# An antibody Fv at the helices and loop of CutA

A lysine near the end of a helix stands out on this face of the cation tolerance protein CutA from the Parcubacteria group. In the starting antibody Fv, the third binding loops of both chains converge on it.

Target sequence: MVLIYTTCRDTKEAVNLGTMILKERLASCVNLWPIQTIYHGKNEGELKNELEAVLMIKTMETKIADIEELISKHHSYAIPYIGAIDIRRFNRSYREWMTTVIKQ

Starting Fv: VH: EVKLLESGGGLVKPGGSLKLSCTASGILLSGIMVSWVRQIPEKRLEWVASISIRGKIYYPDSVAGRFTISRDNVRNILYLQMSSLRSEDTALYYCARAPQFDYWGQGTLVTVSS VL: DIVMTQAAFSNPVTLGTSASISCRSTKSILSSSGIDFLYWYLQKPGQSPQLLIYQTDMRASGVPNRFSSSGSGTDFTLRISRVEAEDVGVYYCAQETNNLHTFGGGTKLEIK

Computed backbone of the complex, before any changes:
């Protein structure tokens, strides 16, 4: 079981992407929150500081490719960051619920 | 900087064939859904082919069976093989990132005329 | 097949005033996610189309906030507040449903 992590332009984009993922029954739940991102600019020594939003997706490993394609298709960035994080385990009742809502 | 550059347009007779190319830089075609869109001289825009990240291909009925979209991921080039060309296929052909069409090339002109 | 319909010309507008451009579809384009995949483009003379709006109400990067769009299902409107001379061109709507795209015929914005 995995968490998929991506960053969005704003919370509106995160809500839109998350809603698409859930309506396709590709994930059990998404979490999203605003963040501040600091990263290297084009110029040497330049640091950029921007507001973004995180979209975190609770799903099965078998759904990674479908979610990655959906995010890449609809994301406002040409090259979005999309990472999968292995979860060592979920508690049993949550794991059982996930199997009832995620499509086969 | 993302750039798309179309080439391979020209004059062809009805029933003929032509292969268009779109060279991409600043982005990998294997990581996006990419389309051919044509513009008829009367300002009309018409989508004509798409290929998804995982290689699924889509066409409208107007070109199905006559046009073939393909992608060379190693060279980062998109192709449109056109056959059985008709006068109504005369247009400026763009490649663009789907579905938003937020990146376009400048187009390559195809003229189908006797 | 989903047909997108636009009037060929807008009502002429005075610089600094507002303009509206309508787009209608023959079928509802509302997706299963509840999002209409409707797009607006501006094509200036001699240029490729430029994305203004995606997913009905999301402004593309670098597009001024005087551009906005609303609508649902079959009826959509692009609004331009405080029209500027650089806004002259042809405005296209387009939809995507199940990876199939159709464009409106375009609406030419005219300045008095």

That lysine is K73, and the site also spans a second helix and the H75–I79 loop. Numbering is sequential along each chain. Antibody residues are marked heavy-chain or light-chain, and unmarked residues belong to the target. Every structure and outcome here reflects a computer's prediction of the interface, not a measurement. Each variant is compared with the reference, the best design so far.

## 1. Heavy-chain I27->V + light-chain N99->W

The isoleucine in CDR-H1 rests on A78, and the asparagine in CDR-L3 hydrogen-bonds to K73. Predicted binding is weaker. Valine only grazes the loop, while tryptophan lies against K73 without the bond, so either change could be responsible.

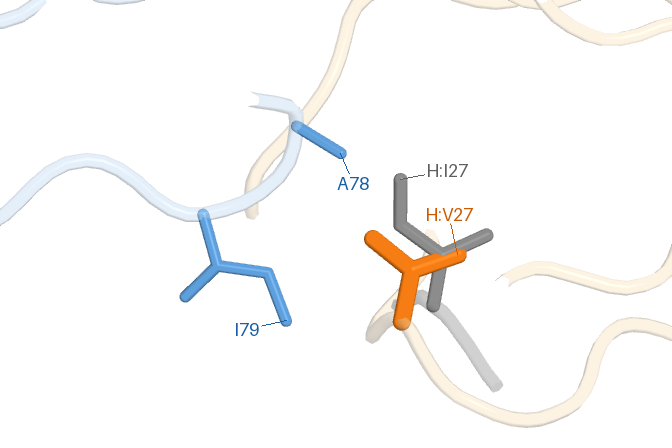
Heavy-chain I27->V beside A78 and I79, with the old side chain gray, the new one orange and target residues blue. Dashes in these pictures mark polar contacts in a single prediction; the text follows the consensus of the predictions, so the two can differ.

## 2. Heavy-chain I27->W + heavy-chain R54->T

The isoleucine contacts A78, while the CDR-H2 arginine forms salt bridges with D66 and E69. The result is a predicted loss. Tryptophan covers A78 and I79 and adds a backbone hydrogen bond, but threonine hardly reaches E69. The missing charge pairing probably outweighs the added contact.

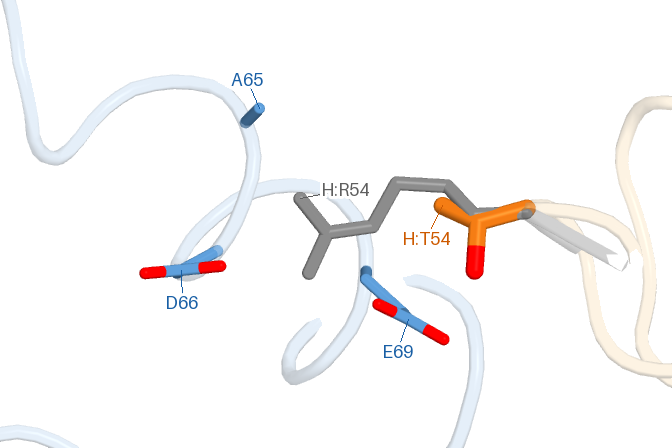
Heavy-chain R54->T with A65, D66 and E69.

## 3. Heavy-chain G26->L + heavy-chain Q100->F

The glycine brushes I79, and the CDR-H3 glutamine hydrogen-bonds to the H75 backbone. The modelled interaction gets stronger, and this variant becomes the reference. Phenylalanine lies across H74, H75 and S76, and light-chain Y54 now meets S76. Leucine stays marginal, so the broad aromatic face is the likelier cause, although neither substitution is tested alone.

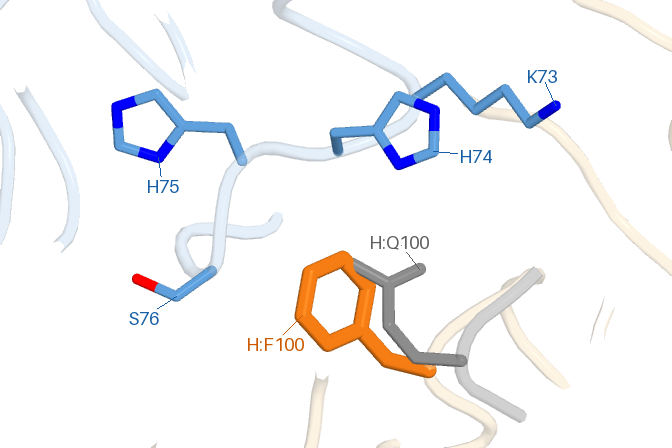
Heavy-chain Q100->F with K73, H74, H75 and S76.

## 4. Heavy-chain F100->R + light-chain R59->L

The phenylalanine covers H74 through S76, whereas the CDR-L2 arginine scarcely meets R9. Predicted binding weakens. The new arginine bonds to the H75 backbone and touches S76 but leaves H74, and leucine makes a backbone hydrogen bond with R9. These bonds apparently cannot replace the ring's packing.

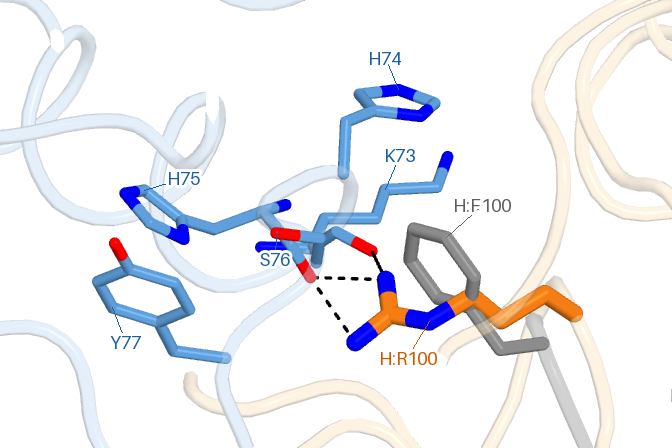
Heavy-chain F100->R beside K73 through Y77.

## 5. Heavy-chain L26->V + light-chain I35->H

The leucine skims I79, and the CDR-L1 isoleucine sits against N16 and M20. This pair brings a predicted loss. Valine remains peripheral, while histidine keeps both contacts and adds T19. The contacts offer no clear explanation, though a polar ring may suit M20 less well.

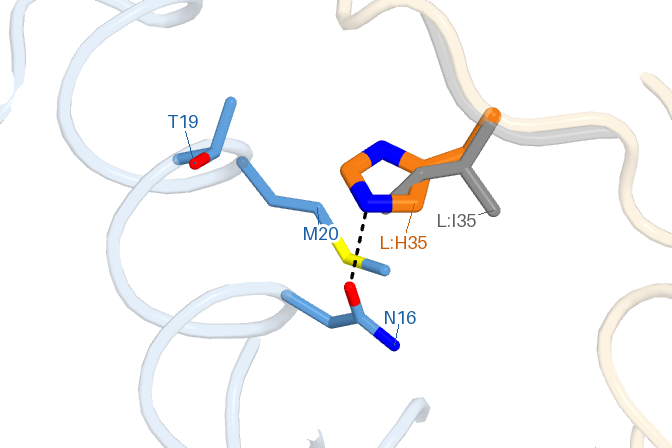
Light-chain I35->H with N16, T19 and M20.

## 6. Light-chain S33->R + light-chain Y54->K

The CDR-L1 serine touches M20 and K23, and the framework tyrosine leans on S76. Predicted binding is far weaker. The variant has no reliable placement, so its contacts cannot be read. Positive charge near K23 and removal of the tyrosine ring are both possible causes.

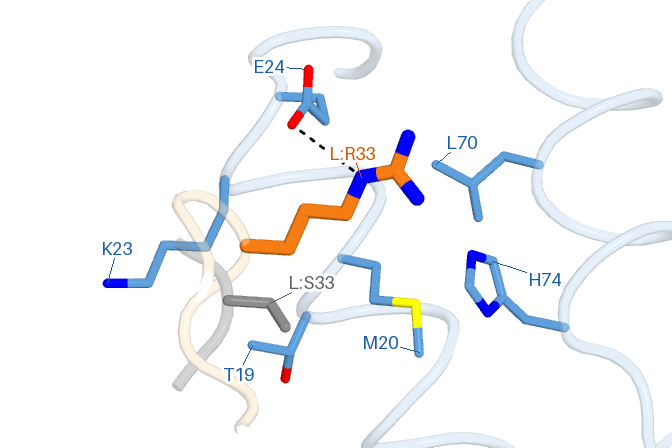
Light-chain S33->R with target residues including M20, K23 and E24.

## 7. Heavy-chain R54->S + light-chain Q55->R

The arginine pairs with D66 and E69, while the CDR-L2 glutamine lightly touches N16, M20 and H74. A large predicted loss follows, and the binding geometry becomes uncertain. Serine cannot supply the salt bridges, and the new arginine may also crowd its neighbours.

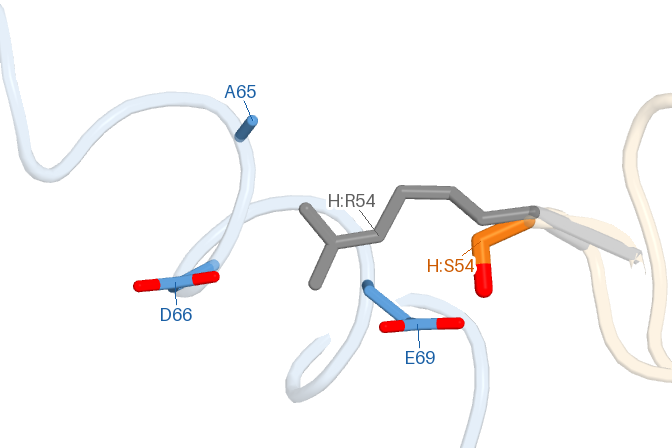
Heavy-chain R54->S near A65, D66 and E69, with the variant laid onto the earlier design's pose.

## 8. Heavy-chain R54->N + heavy-chain F100->R

The arginine engages D66 and E69, and the phenylalanine spans H74 through S76. The modelled interaction gets much weaker. Asparagine keeps only a hydrogen bond to E69. The new arginine packs against H74 and H75 and bonds to the backbone from K73 to H75, but this seemingly cannot offset losing both the salt bridges and the ring.

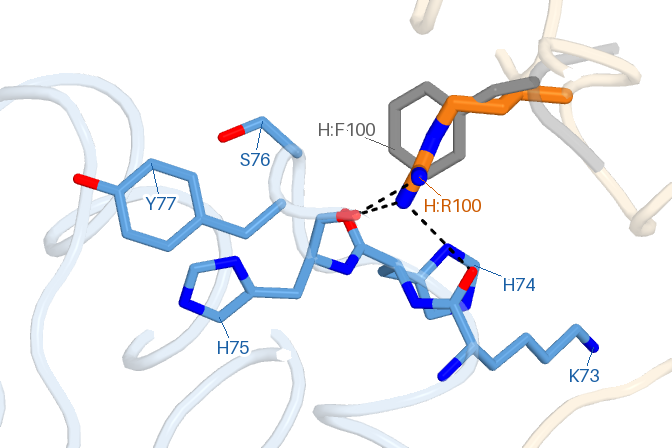
Heavy-chain F100->R with K73 through Y77.

## 9. Light-chain S33->W + light-chain A60->Y

The serine meets M20 and K23, and the CDR-L2 alanine is just within reach of R9. Here there is a predicted gain, and both substitutions join the reference. Tryptophan spreads over M20, E24 and H74 and hydrogen-bonds to E24, while tyrosine only brushes S76. The indole probably matters more, offering both a broad nonpolar surface and a hydrogen-bond donor.

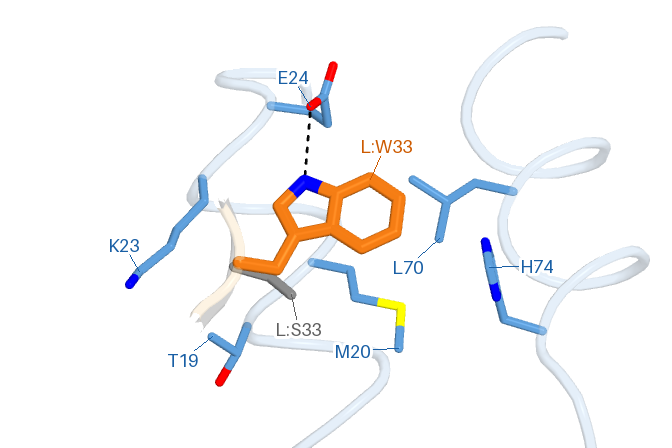
Light-chain S33->W with target residues including M20, E24 and H74.

## 10. Heavy-chain I53->T + light-chain N99->K

The CDR-H2 isoleucine lies against E69 and S72, and the asparagine bonds to K73. Predicted binding is weaker. Threonine gives up most of that packing, and lysine puts positive charge beside K73, where repulsion is likely.

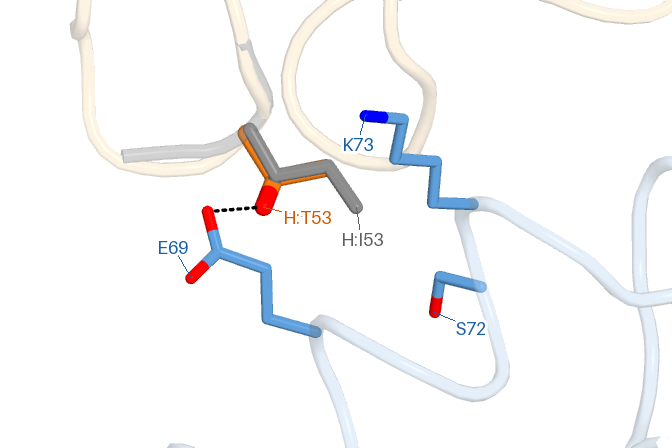
Heavy-chain I53->T with E69, S72 and K73.

## 11. Heavy-chain I53->N + heavy-chain F100->T

The isoleucine contacts E69 and S72, and the phenylalanine covers H74 through S76. The predicted loss is large. Asparagine retains only E69, and threonine makes no lasting contact. Heavy-chain R97 also loses its bonds to the H75 and S76 backbone, suggesting that the ring helps seat CDR-H3.

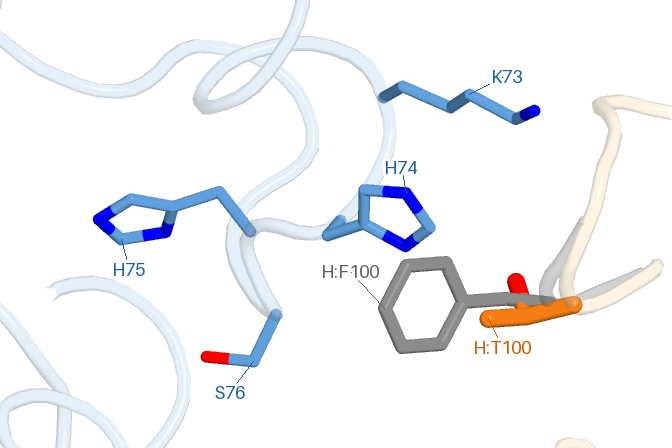
Heavy-chain F100->T with K73 through S76.

## 12. Heavy-chain M33->W + light-chain S32->L

The CDR-H1 methionine rests on K73, and the CDR-L1 serine grazes K23. The modelled interaction weakens. Tryptophan touches E69 as well as K73, and leucine stays marginal. CDR-H2 gains polar contacts with E69, although heavy-chain R54 loses its bond to the A65 backbone. These shifts do not readily account for the loss.

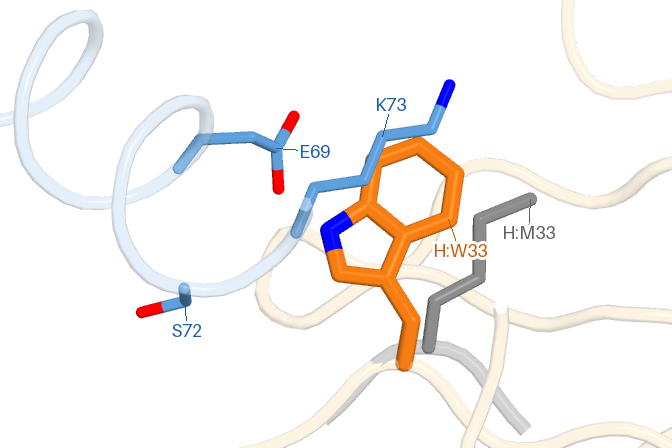
Heavy-chain M33->W with E69, S72 and K73.

## 13. Heavy-chain S52->Q + light-chain I35->R

The CDR-H2 serine has slight contact with E69, and the isoleucine packs against N16 and M20. Predicted binding falls sharply. Glutamine adds little, while arginine bonds to N16 and leaves M20, and light-chain Q55 loses its own bond to N16. As in variant 5, a nonpolar side chain seems preferable beside M20.

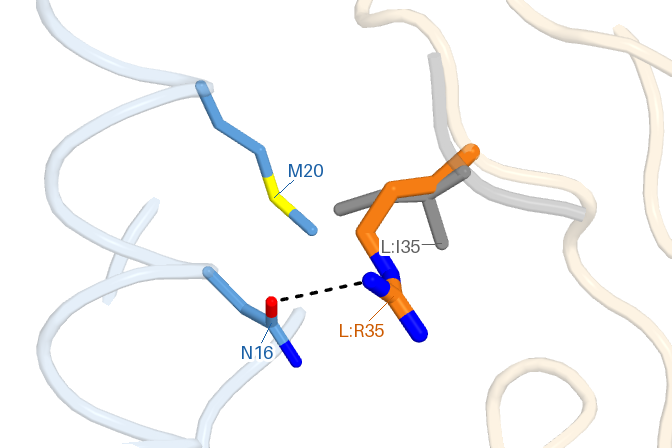
Light-chain I35->R with N16 and M20.

## 14. Heavy-chain F100->H + light-chain Y60->A

The phenylalanine spans H74 through S76, and the tyrosine skims S76. The outcome is a predicted loss. Histidine packs against H74 alone, and the restored alanine hardly touches R9. Light-chain Y54 also leaves S76. A smaller, more polar ring appears insufficient, though removing the tyrosine may contribute.

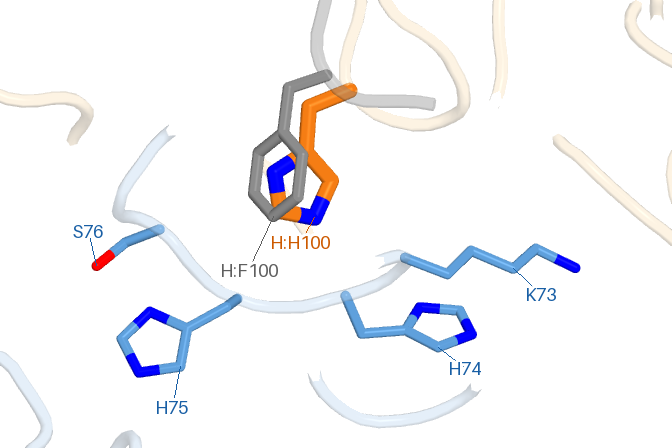
Heavy-chain F100->H with K73 through S76.

## 15. Heavy-chain I32->F + heavy-chain R97->M

The CDR-H1 isoleucine brushes A78, while the CDR-H3 arginine rests on it and bonds to the H75 and S76 backbone. The modelled interaction gets far weaker. Phenylalanine only skims A78 and I79, and methionine has no stable contact. Its side chain cannot donate hydrogen bonds to backbone carbonyls, which probably releases the loop.

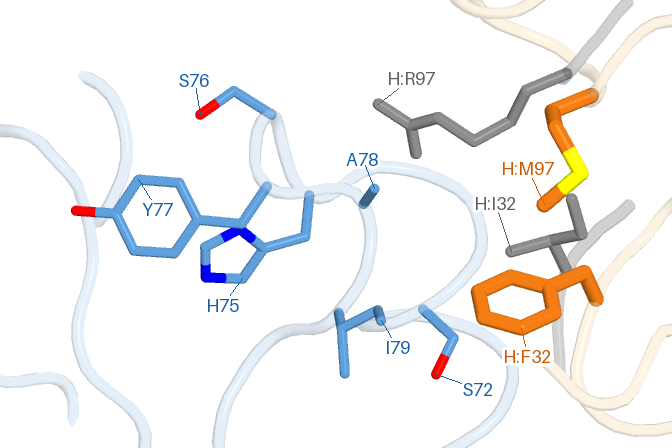
Heavy-chain R97->M + heavy-chain I32->F with S72 and H75 through I79.

## 16. Heavy-chain F100->K + light-chain W33->T

The phenylalanine covers H74 through S76, and the tryptophan engages M20, E24 and H74. Predicted binding is much weaker. Lysine keeps just a bond to the H75 backbone, and threonine touches M20 and E24 without the hydrogen bond. Neither packs against H74, so stripping both rings from that histidine is a plausible cause.

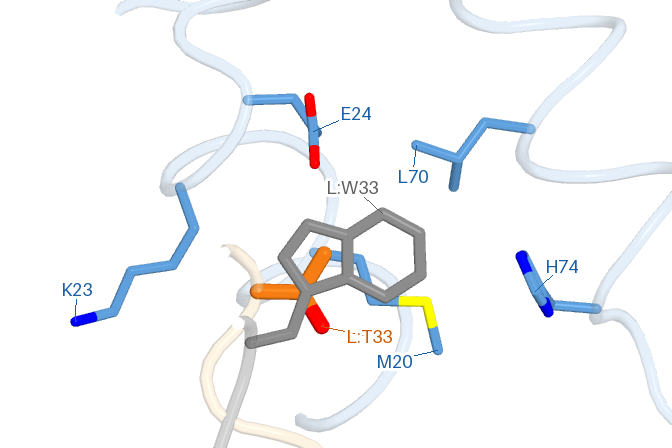
Light-chain W33->T with target residues including M20, E24 and H74.

## 17. Heavy-chain I27->V + heavy-chain F100->N

The isoleucine lies on A78 and I79, and the phenylalanine on H74 through S76. Together the substitutions give a predicted loss. Valine loses steady contact, and asparagine only grazes H75. Both side chains seem too small to cover the loop.

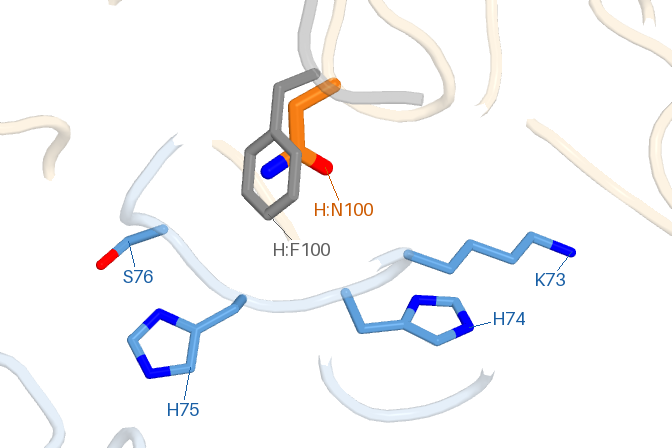
Heavy-chain F100->N with K73 through S76.

## What this target wants

The best design is variant 9, which carries heavy-chain G26->L + heavy-chain Q100->F + light-chain S33->W + light-chain A60->Y. Its predicted binding is stronger than that of the starting Fv, and confidence in the modelled interface is moderate.

Final Fv: VH: EVKLLESGGGLVKPGGSLKLSCTASLILLSGIMVSWVRQIPEKRLEWVASISIRGKIYYPDSVAGRFTISRDNVRNILYLQMSSLRSEDTALYYCARAPFFDYWGQGTLVTVSS VL: DIVMTQAAFSNPVTLGTSASISCRSTKSILSSWGIDFLYWYLQKPGQSPQLLIYQTDMRYSGVPNRFSSSGSGTDFTLRISRVEAEDVGVYYCAQETNNLHTFGGGTKLEIK

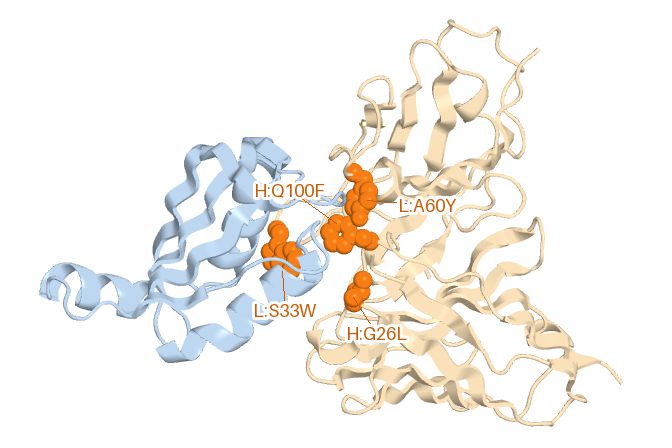
The final complex, with the target pale blue, the Fv pale orange and side chains that differ from the start as orange spheres.

Because substitutions come in pairs, each position's role is inferred. The predictions favor aromatic cover around H74, supplied by heavy-chain F100 and light-chain W33. They also favor arginines with specific partners: heavy-chain R54 at the acidic D66 and E69, and heavy-chain R97 along the H75–S76 backbone. Isoleucine suits heavy-chain position 27 against A78 and I79, heavy-chain position 53 against E69 and S72, and light-chain position 35 against M20. Beside K73, the neutral hydrogen-bonding light-chain N99 is preferred.

The changes to avoid, by these predictions, are removing either arginine, shortening the packing side chains, trading the rings for polar groups and placing positive charge near K73 or M20. Extra contacts alone do not ensure a predicted gain.